Mutations in a minibinder directed at N-(5'-phosphoribosyl)anthranilate isomerase from Hymenobacteraceae

Target sequence: MALNTIVLVNQITNLSDARYCAGMGVEMLGFSLQAGQPQHISPAAFKEISGWVSGVKLVGEVTDLPVNELEELLLDYKVDLLQLNSLYYIEELDDLPLPIILRVMIDKDSVEENIISTLDLYHQHVEYFLIDSEDFSFIDETNLRFLRDISKQYPILLGFGLTKENTKEALDRIQPAGIALKGGEEIRPGYKNFDELEEIFEQLED

Starting binder sequence: MTAEEIMEELKEKIEELAKNVRTKEDLREFVDEVRFLLKENKDKLSSAQQEEVMHFARQILDDLVKAVEEAEGGSGDGSR

All structures and binding effects described here were predicted by computation, and none was measured in the laboratory.

Trial 1 introduced V31G + E51Q into the starting binder, the initial baseline. In the binder, Val31 had rested on the target's Leu87–Tyr89 loop and Glu51 on target Val104. The variant was predicted to bind worse and was discarded. Gln51 hydrogen-bonded to the backbone of target Met105, but Gly31 kept no steady contact and binder Arg28 lost its salt bridge to target Glu91. The missing hydrophobic packing may have outweighed the new bond.

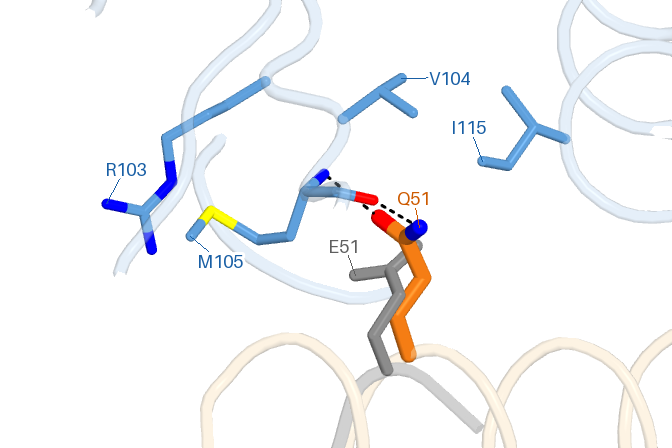
E51Q near target Arg103, Val104 and Met105, with the old side chain in gray, the new one in orange and target residues in blue. Dashes in these pictures mark polar contacts in a single prediction; the text counts only contacts that most of the models share.

Trial 2 combined D32S + K42H + A57L. Asp32 had sat near the like-charged target Glu92, while Lys42 grazed target Gln37 and Asp64, and Ala57 grazed target Leu87. The calculation strongly disfavored the set. No reliable complex emerged, which such marginal contacts did not explain.

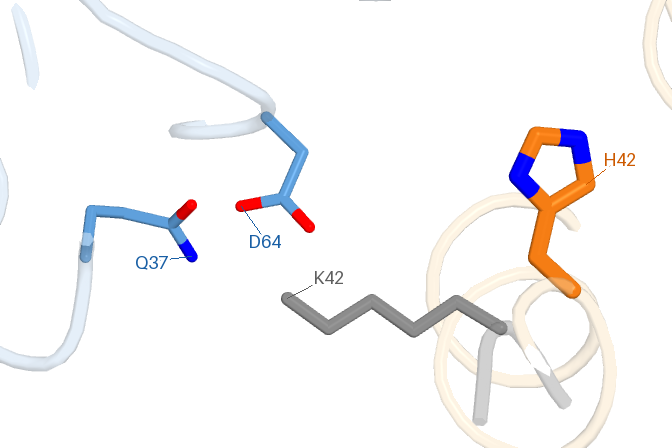
K42H with target Gln37 and Asp64.

Trial 3 tested L27F + H55V. Leu27 had lain against target Tyr89, and His55 had hydrogen-bonded to the side chain and backbone of target Asn114. The pair was predicted to improve binding and became the baseline. Phe27 stayed on Tyr89, Val55 rested against Asn114 without those bonds, and binder Arg35 gained a hydrogen bond to target Ser86. Aromatic packing or the closer fit of a compact valine could have helped, but their effects were not separated.

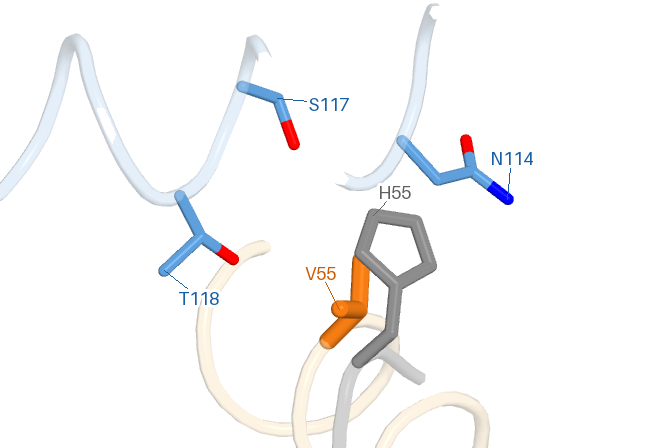
H55V beside target Asn114, Ser117 and Thr118.

Trial 4 made V34P + E51Y. Val34 had contacted target Leu87. In the new baseline, Glu51 had lain along target Val104 and Met105, hydrogen-bonding to the latter's backbone. Binding was predicted to be much worse, and no dependable pose was found. Proline probably disrupted the binder's second helix, and tyrosine may have crowded the target strand.

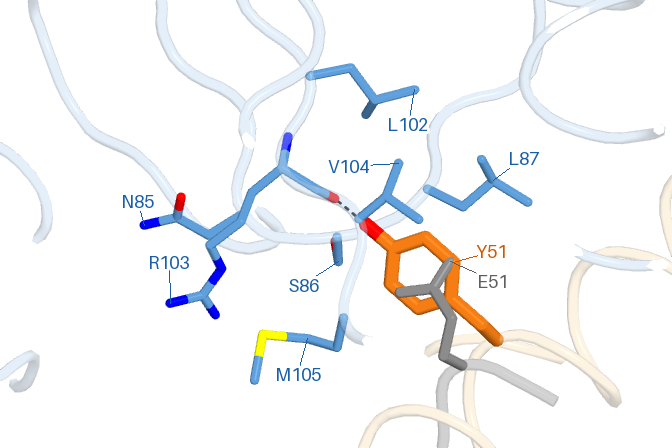
E51Y among target Leu87, Arg103, Val104 and Met105.

Trial 5 introduced R28Y + V55H + R58F. Arg28 had formed a salt bridge with target Glu92, and Val55 had met target Asn114. Arg58 had bonded to the backbone of target Ser86 and lain against Leu87, Thr118 and Tyr122. These mutations were strongly disfavored by the calculation. Tyr28 hydrogen-bonded to target Glu91, His55 to target Ser117, and Phe58 settled on the Leu87–Tyr89 loop. Binder Phe27, Val31 and Val34 all lost contacts with that loop, suggesting that the new ring displaced existing packing.

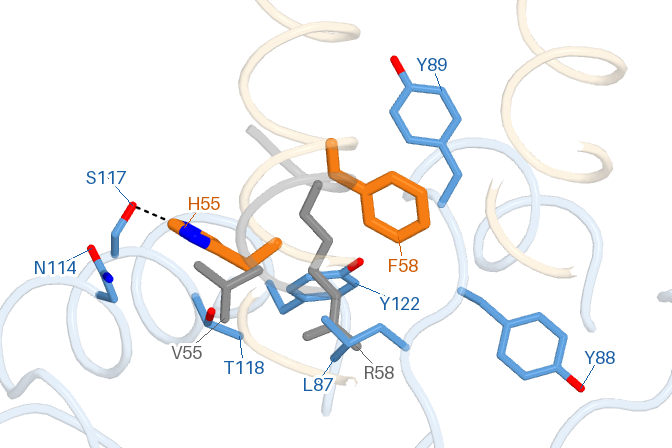
R58F and V55H with target Leu87, Tyr88, Tyr89, Ser117 and Thr118.

Trial 6 comprised V31F + A48L + V55A. In the baseline, Val31 touched target Leu87, Ala48 touched target Ile106 and Asp107, and Val55 touched target Asn114. The variant was predicted to bind far worse and could not be placed with confidence. The larger side chains at 31 and 48 may have lacked room.

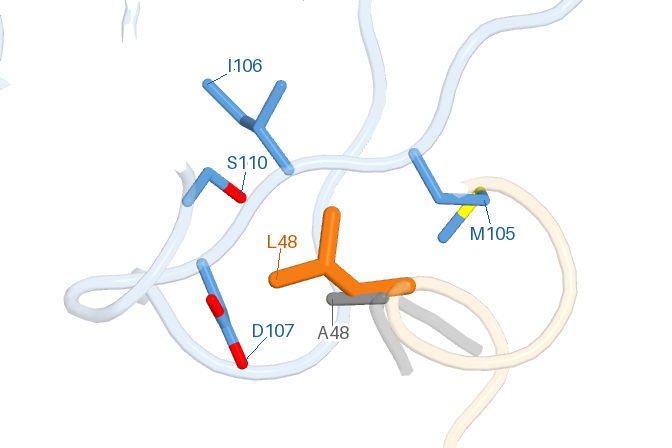
A48L laid onto the baseline pose, near target Met105, Ile106 and Asp107.

Trial 7 examined K42L + S47N + D62N. Lys42 had brushed target Gln37, Ser47 had contacted target Met105 and hydrogen-bonded to Glu134, and Asp62 had leaned on target Leu121. The calculation disfavored the combination by a wide margin. Leu42 had no steady partner, Asn62 remained on Leu121, and Asn47 held Glu134 but left Met105. Binder Ala48 and Glu51 also lost contacts, so the third helix may have lifted from the target strand.

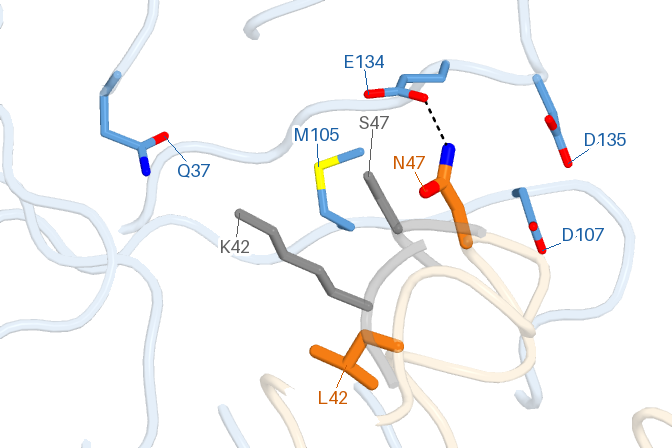
S47N and K42L with target Gln37, Met105 and Glu134.

Trial 8 paired E51Q + V55L, altering the residues that met target Val104–Met105 and Asn114, respectively. A large impairment of binding was predicted. Gln51 preserved the glutamate's contacts and added target Leu87, but Leu55 only skimmed the surface, and binder Lys39 lost its salt bridge to target Asp64. Leucine may have fitted this spot less well than the shorter valine.

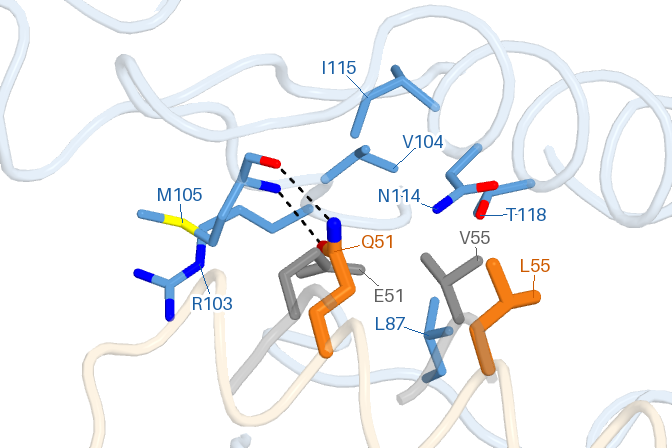
E51Q and V55L with target Leu87, Val104, Met105, Asn114 and Thr118.

Trial 9 used E51Q + L61H. Glu51 had held the backbone of target Met105, and Leu61 had rested on target Tyr89. This variant was predicted to bind worse. Both replacements retained those contacts, but the binder shifted. Its Phe27, Val31 and Val34 lost contacts with the target loop, and its Asp62 approached the like-charged target Glu91. A polar histidine was perhaps a poorer partner for Tyr89.

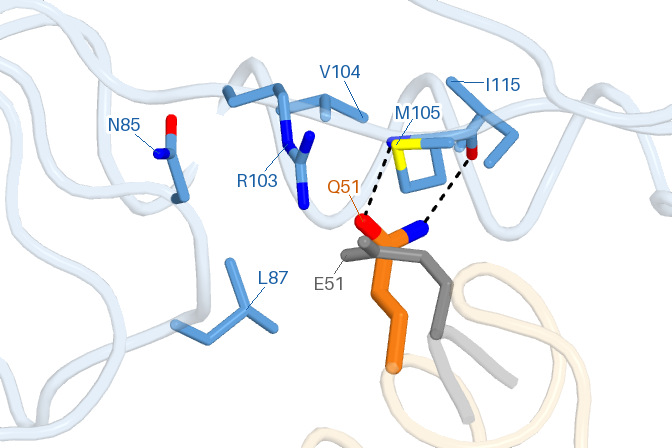
E51Q near target Leu87, Val104 and Met105.

Trial 10 tested S47E + L61H, replacing the serine at target Met105 and Glu134 and the leucine at target Tyr89. The pair was strongly disfavored by the calculation, and no credible binding mode resulted. Histidine at 61 had now accompanied two predicted declines, although the new negative charge near Glu134 could also have contributed.

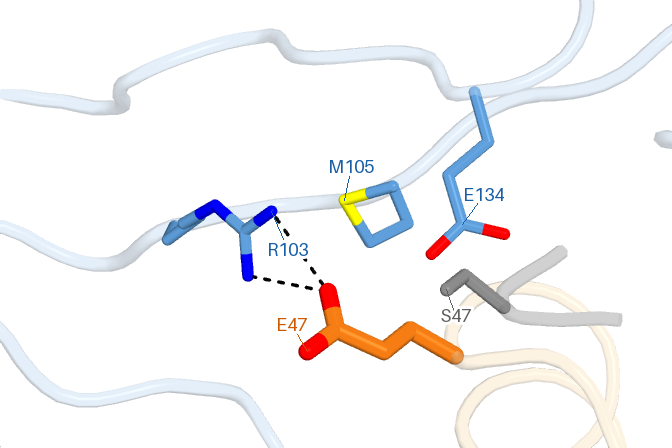
S47E with target Arg103, Met105 and Glu134.

Trial 11 made V34F + A48L. Val34 had abutted target Leu87, and Ala48 had abutted target Ile106 and Asp107. Predicted binding was much worse, with the binder's position left uncertain. Both mutations added bulk at existing contacts, making crowding a plausible cause.

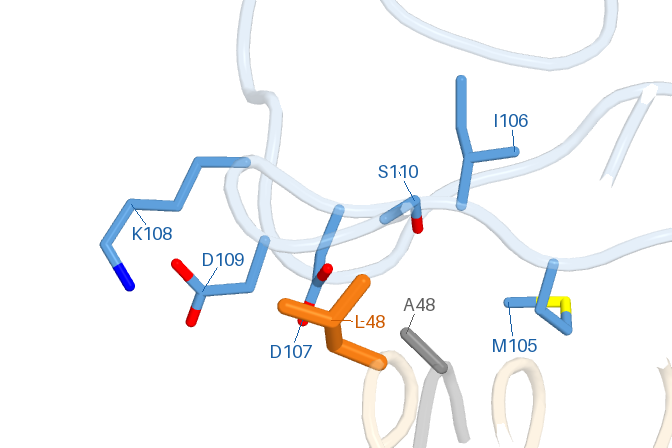
A48L superimposed on the baseline pose, beside target Ile106, Asp107 and Ser110.

Trial 12 combined D32M + K39R + M54N. Asp32 had only grazed target Pro66, Lys39 had formed a salt bridge with target Asp64, and Met54 had covered target Ser86 and Leu87. The set was predicted to impair binding severely and yielded no reliable pose. Short, polar asparagine probably could not replace methionine against Leu87, though it was not tested alone.

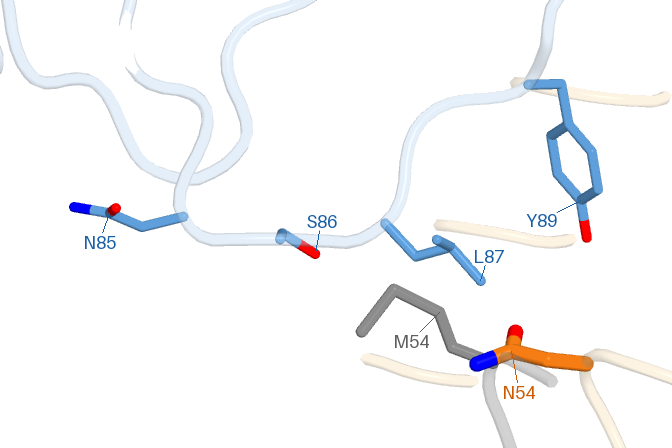
M54N with target Ser86, Leu87 and Tyr89.

Trial 13 introduced A48V + E51L + R58H along the third helix. The original residues had contacted target Ile106–Asp107, Val104–Met105 and the patch between Ser86 and Tyr122, respectively. The calculation heavily disfavored this variant, and its placement was unresolved. Leucine could not reproduce the hydrogen bond to the Met105 backbone, and even valine may have been too large at 48.

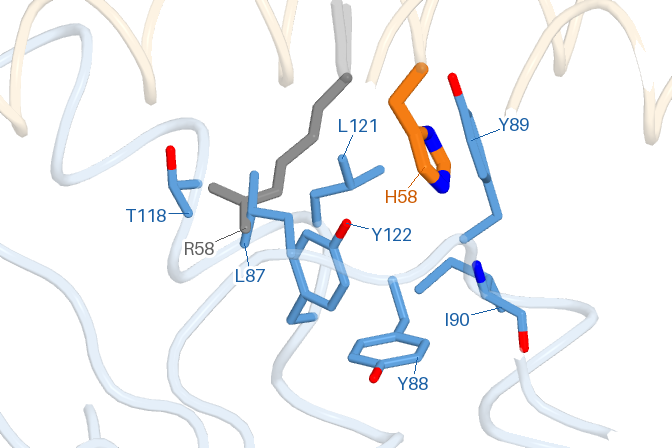
R58H among target Leu87, Tyr89, Thr118 and Tyr122.

Trial 14 examined R28A + Q59M + E69Y. Arg28 had paired with target Glu92, Gln59 had hydrogen-bonded to target Ser117, and Glu69 had lain near the like-charged target Glu91. The variant was predicted to bind far worse. Tyr69 hydrogen-bonded to Glu91, but Ala28 merely touched Glu92 and Met59 skimmed target Asn114. The salt bridge from binder Lys39 also disappeared, so the polar losses probably exceeded the gain.

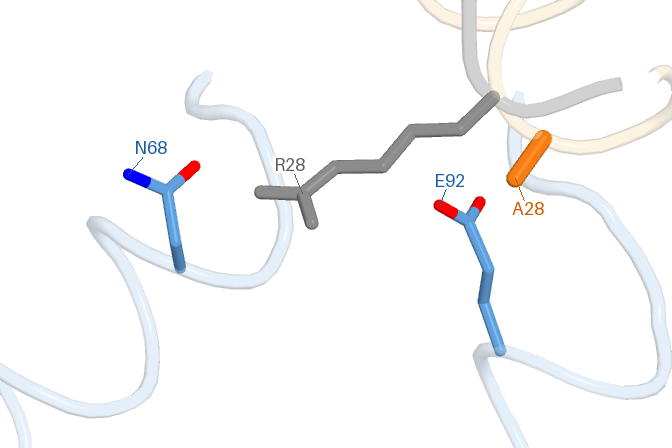
R28A with target Asn68 and Glu92.

Trial 15 paired V31F + R35N. Val31 had met target Leu87, while Arg35 had spanned target Asp64 and Pro66 and hydrogen-bonded to Ser86 and the Leu87 backbone. The pair was strongly disfavored by the calculation, and no trustworthy complex formed. Asparagine lacked arginine's reach and charge, and phenylalanine may again have crowded the loop.

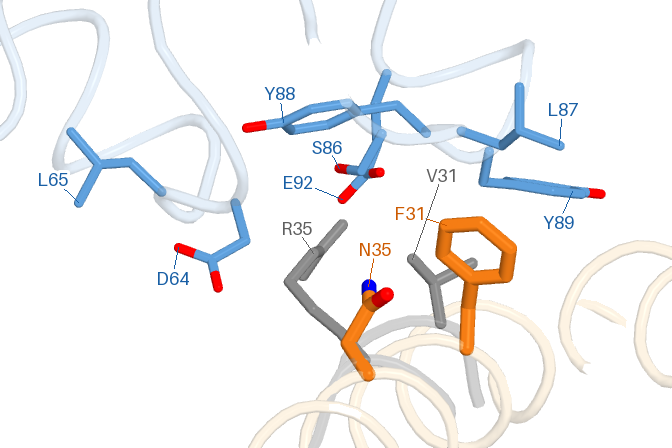
R35N and V31F with target Asp64, Ser86, Leu87, Tyr89 and Glu92.

Trial 16 tested K39R + S47T. Lys39 had supplied the salt bridge to target Asp64, and Ser47 had engaged target Met105 and Glu134. Binding was predicted to be greatly impaired. Arg39 and Thr47 made only glancing contacts with Asp64 and Glu134, respectively. Retaining the charge and the hydroxyl group was apparently insufficient without suitable geometry.

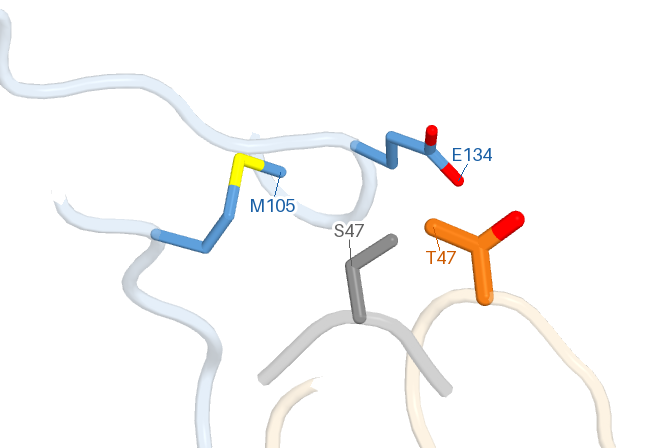
S47T beside target Met105 and Glu134.

Trial 17 made D62W + E69K. Asp62 had touched target Leu121, and Glu69 had been close to target Glu91. Much worse binding was predicted. Trp62 covered target Ser117 and Leu121, but Lys69 found no steady partner despite its reversed charge. Binder Ser47 and Glu51 lost packing on the target strand, perhaps because the large ring tilted their helix.

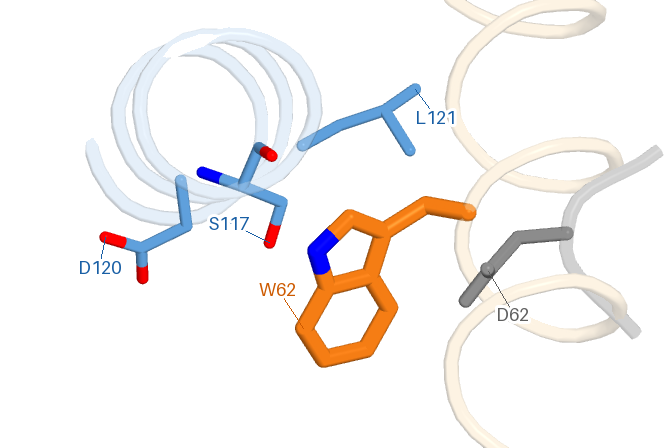
D62W with target Ser117, Asp120 and Leu121.

Trial 18 combined V31G + S47E + R58V. Val31 had rested on target Leu87, and Ser47 had engaged target Met105 and Glu134. Arg58 had bonded to the target Ser86 backbone and contacted Leu87, Thr118 and Tyr122. The variant was predicted to bind better and became the baseline. In a shifted pose, the Gly31 backbone hydrogen-bonded to target Tyr89, and Val58 nestled against target Tyr89, Ile90 and Leu121. Glu47 formed a salt bridge with target Arg103, touched Met105 and bonded through its backbone to Glu134, despite their like charges. Binder Phe27 and Val34 lost their loop contacts. Because V31G and S47E had each appeared in disfavored variants, their value probably depended on context. Shortening residues 31 and 58 together may have allowed the new fit.

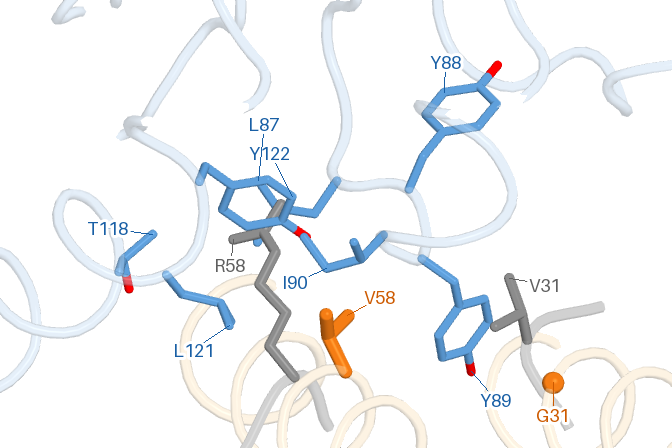
R58V and V31G with target Leu87, Tyr89, Ile90 and Leu121.

This design, carrying L27F + V31G + S47E + H55V + R58V, was the best overall. It had a confidently modelled interface and was predicted to bind far better than the starting binder.

Final binder sequence: MTAEEIMEELKEKIEELAKNVRTKEDFREFGDEVRFLLKENKDKLSEAQQEEVMVFAVQILDDLVKAVEEAEGGSGDGSR

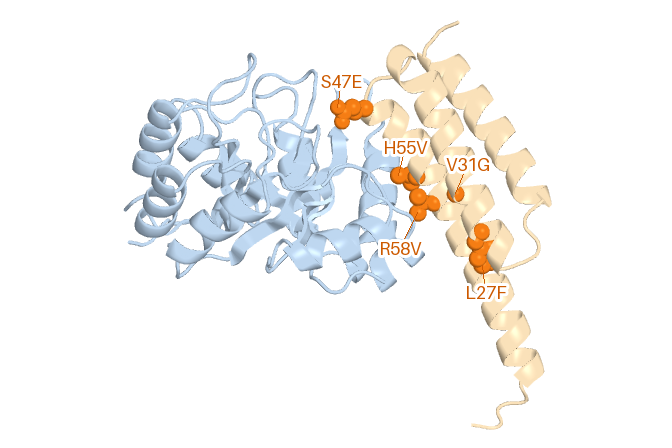
The final complex, with the target in pale blue, the binder in pale orange and side chains differing from the start as orange spheres.

Overall, the predictions favored a binder whose third helix laid aliphatic side chains across the target's Leu87–Ile90 stretch and adjacent helix. Binder Met54 covered Leu87 and Tyr89, Val55 met Thr118, Val58 met Tyr89, Ile90 and Leu121, and Leu61 rested on Tyr89. From the second helix, Gly31 offered its backbone to Tyr89, and the long, positive Arg35 paired with target Glu92. Around the target strand, the favored arrangement was an acidic residue at binder position 47 for Arg103, a small alanine at 48, and glutamate at 51 for the Met105 backbone. Binder Ser46 and Glu52 added hydrogen bonds to target Asp107 and Asn114.

The calculations disfavored variants with added bulk at binder positions 31, 34, 48 or 62, proline at 34, polar residues at 54 or 61, rings at 58, or replacements of Arg35 or Glu51. Every trial changed several residues, so these preferences were inferred from combinations and could vary with the pose.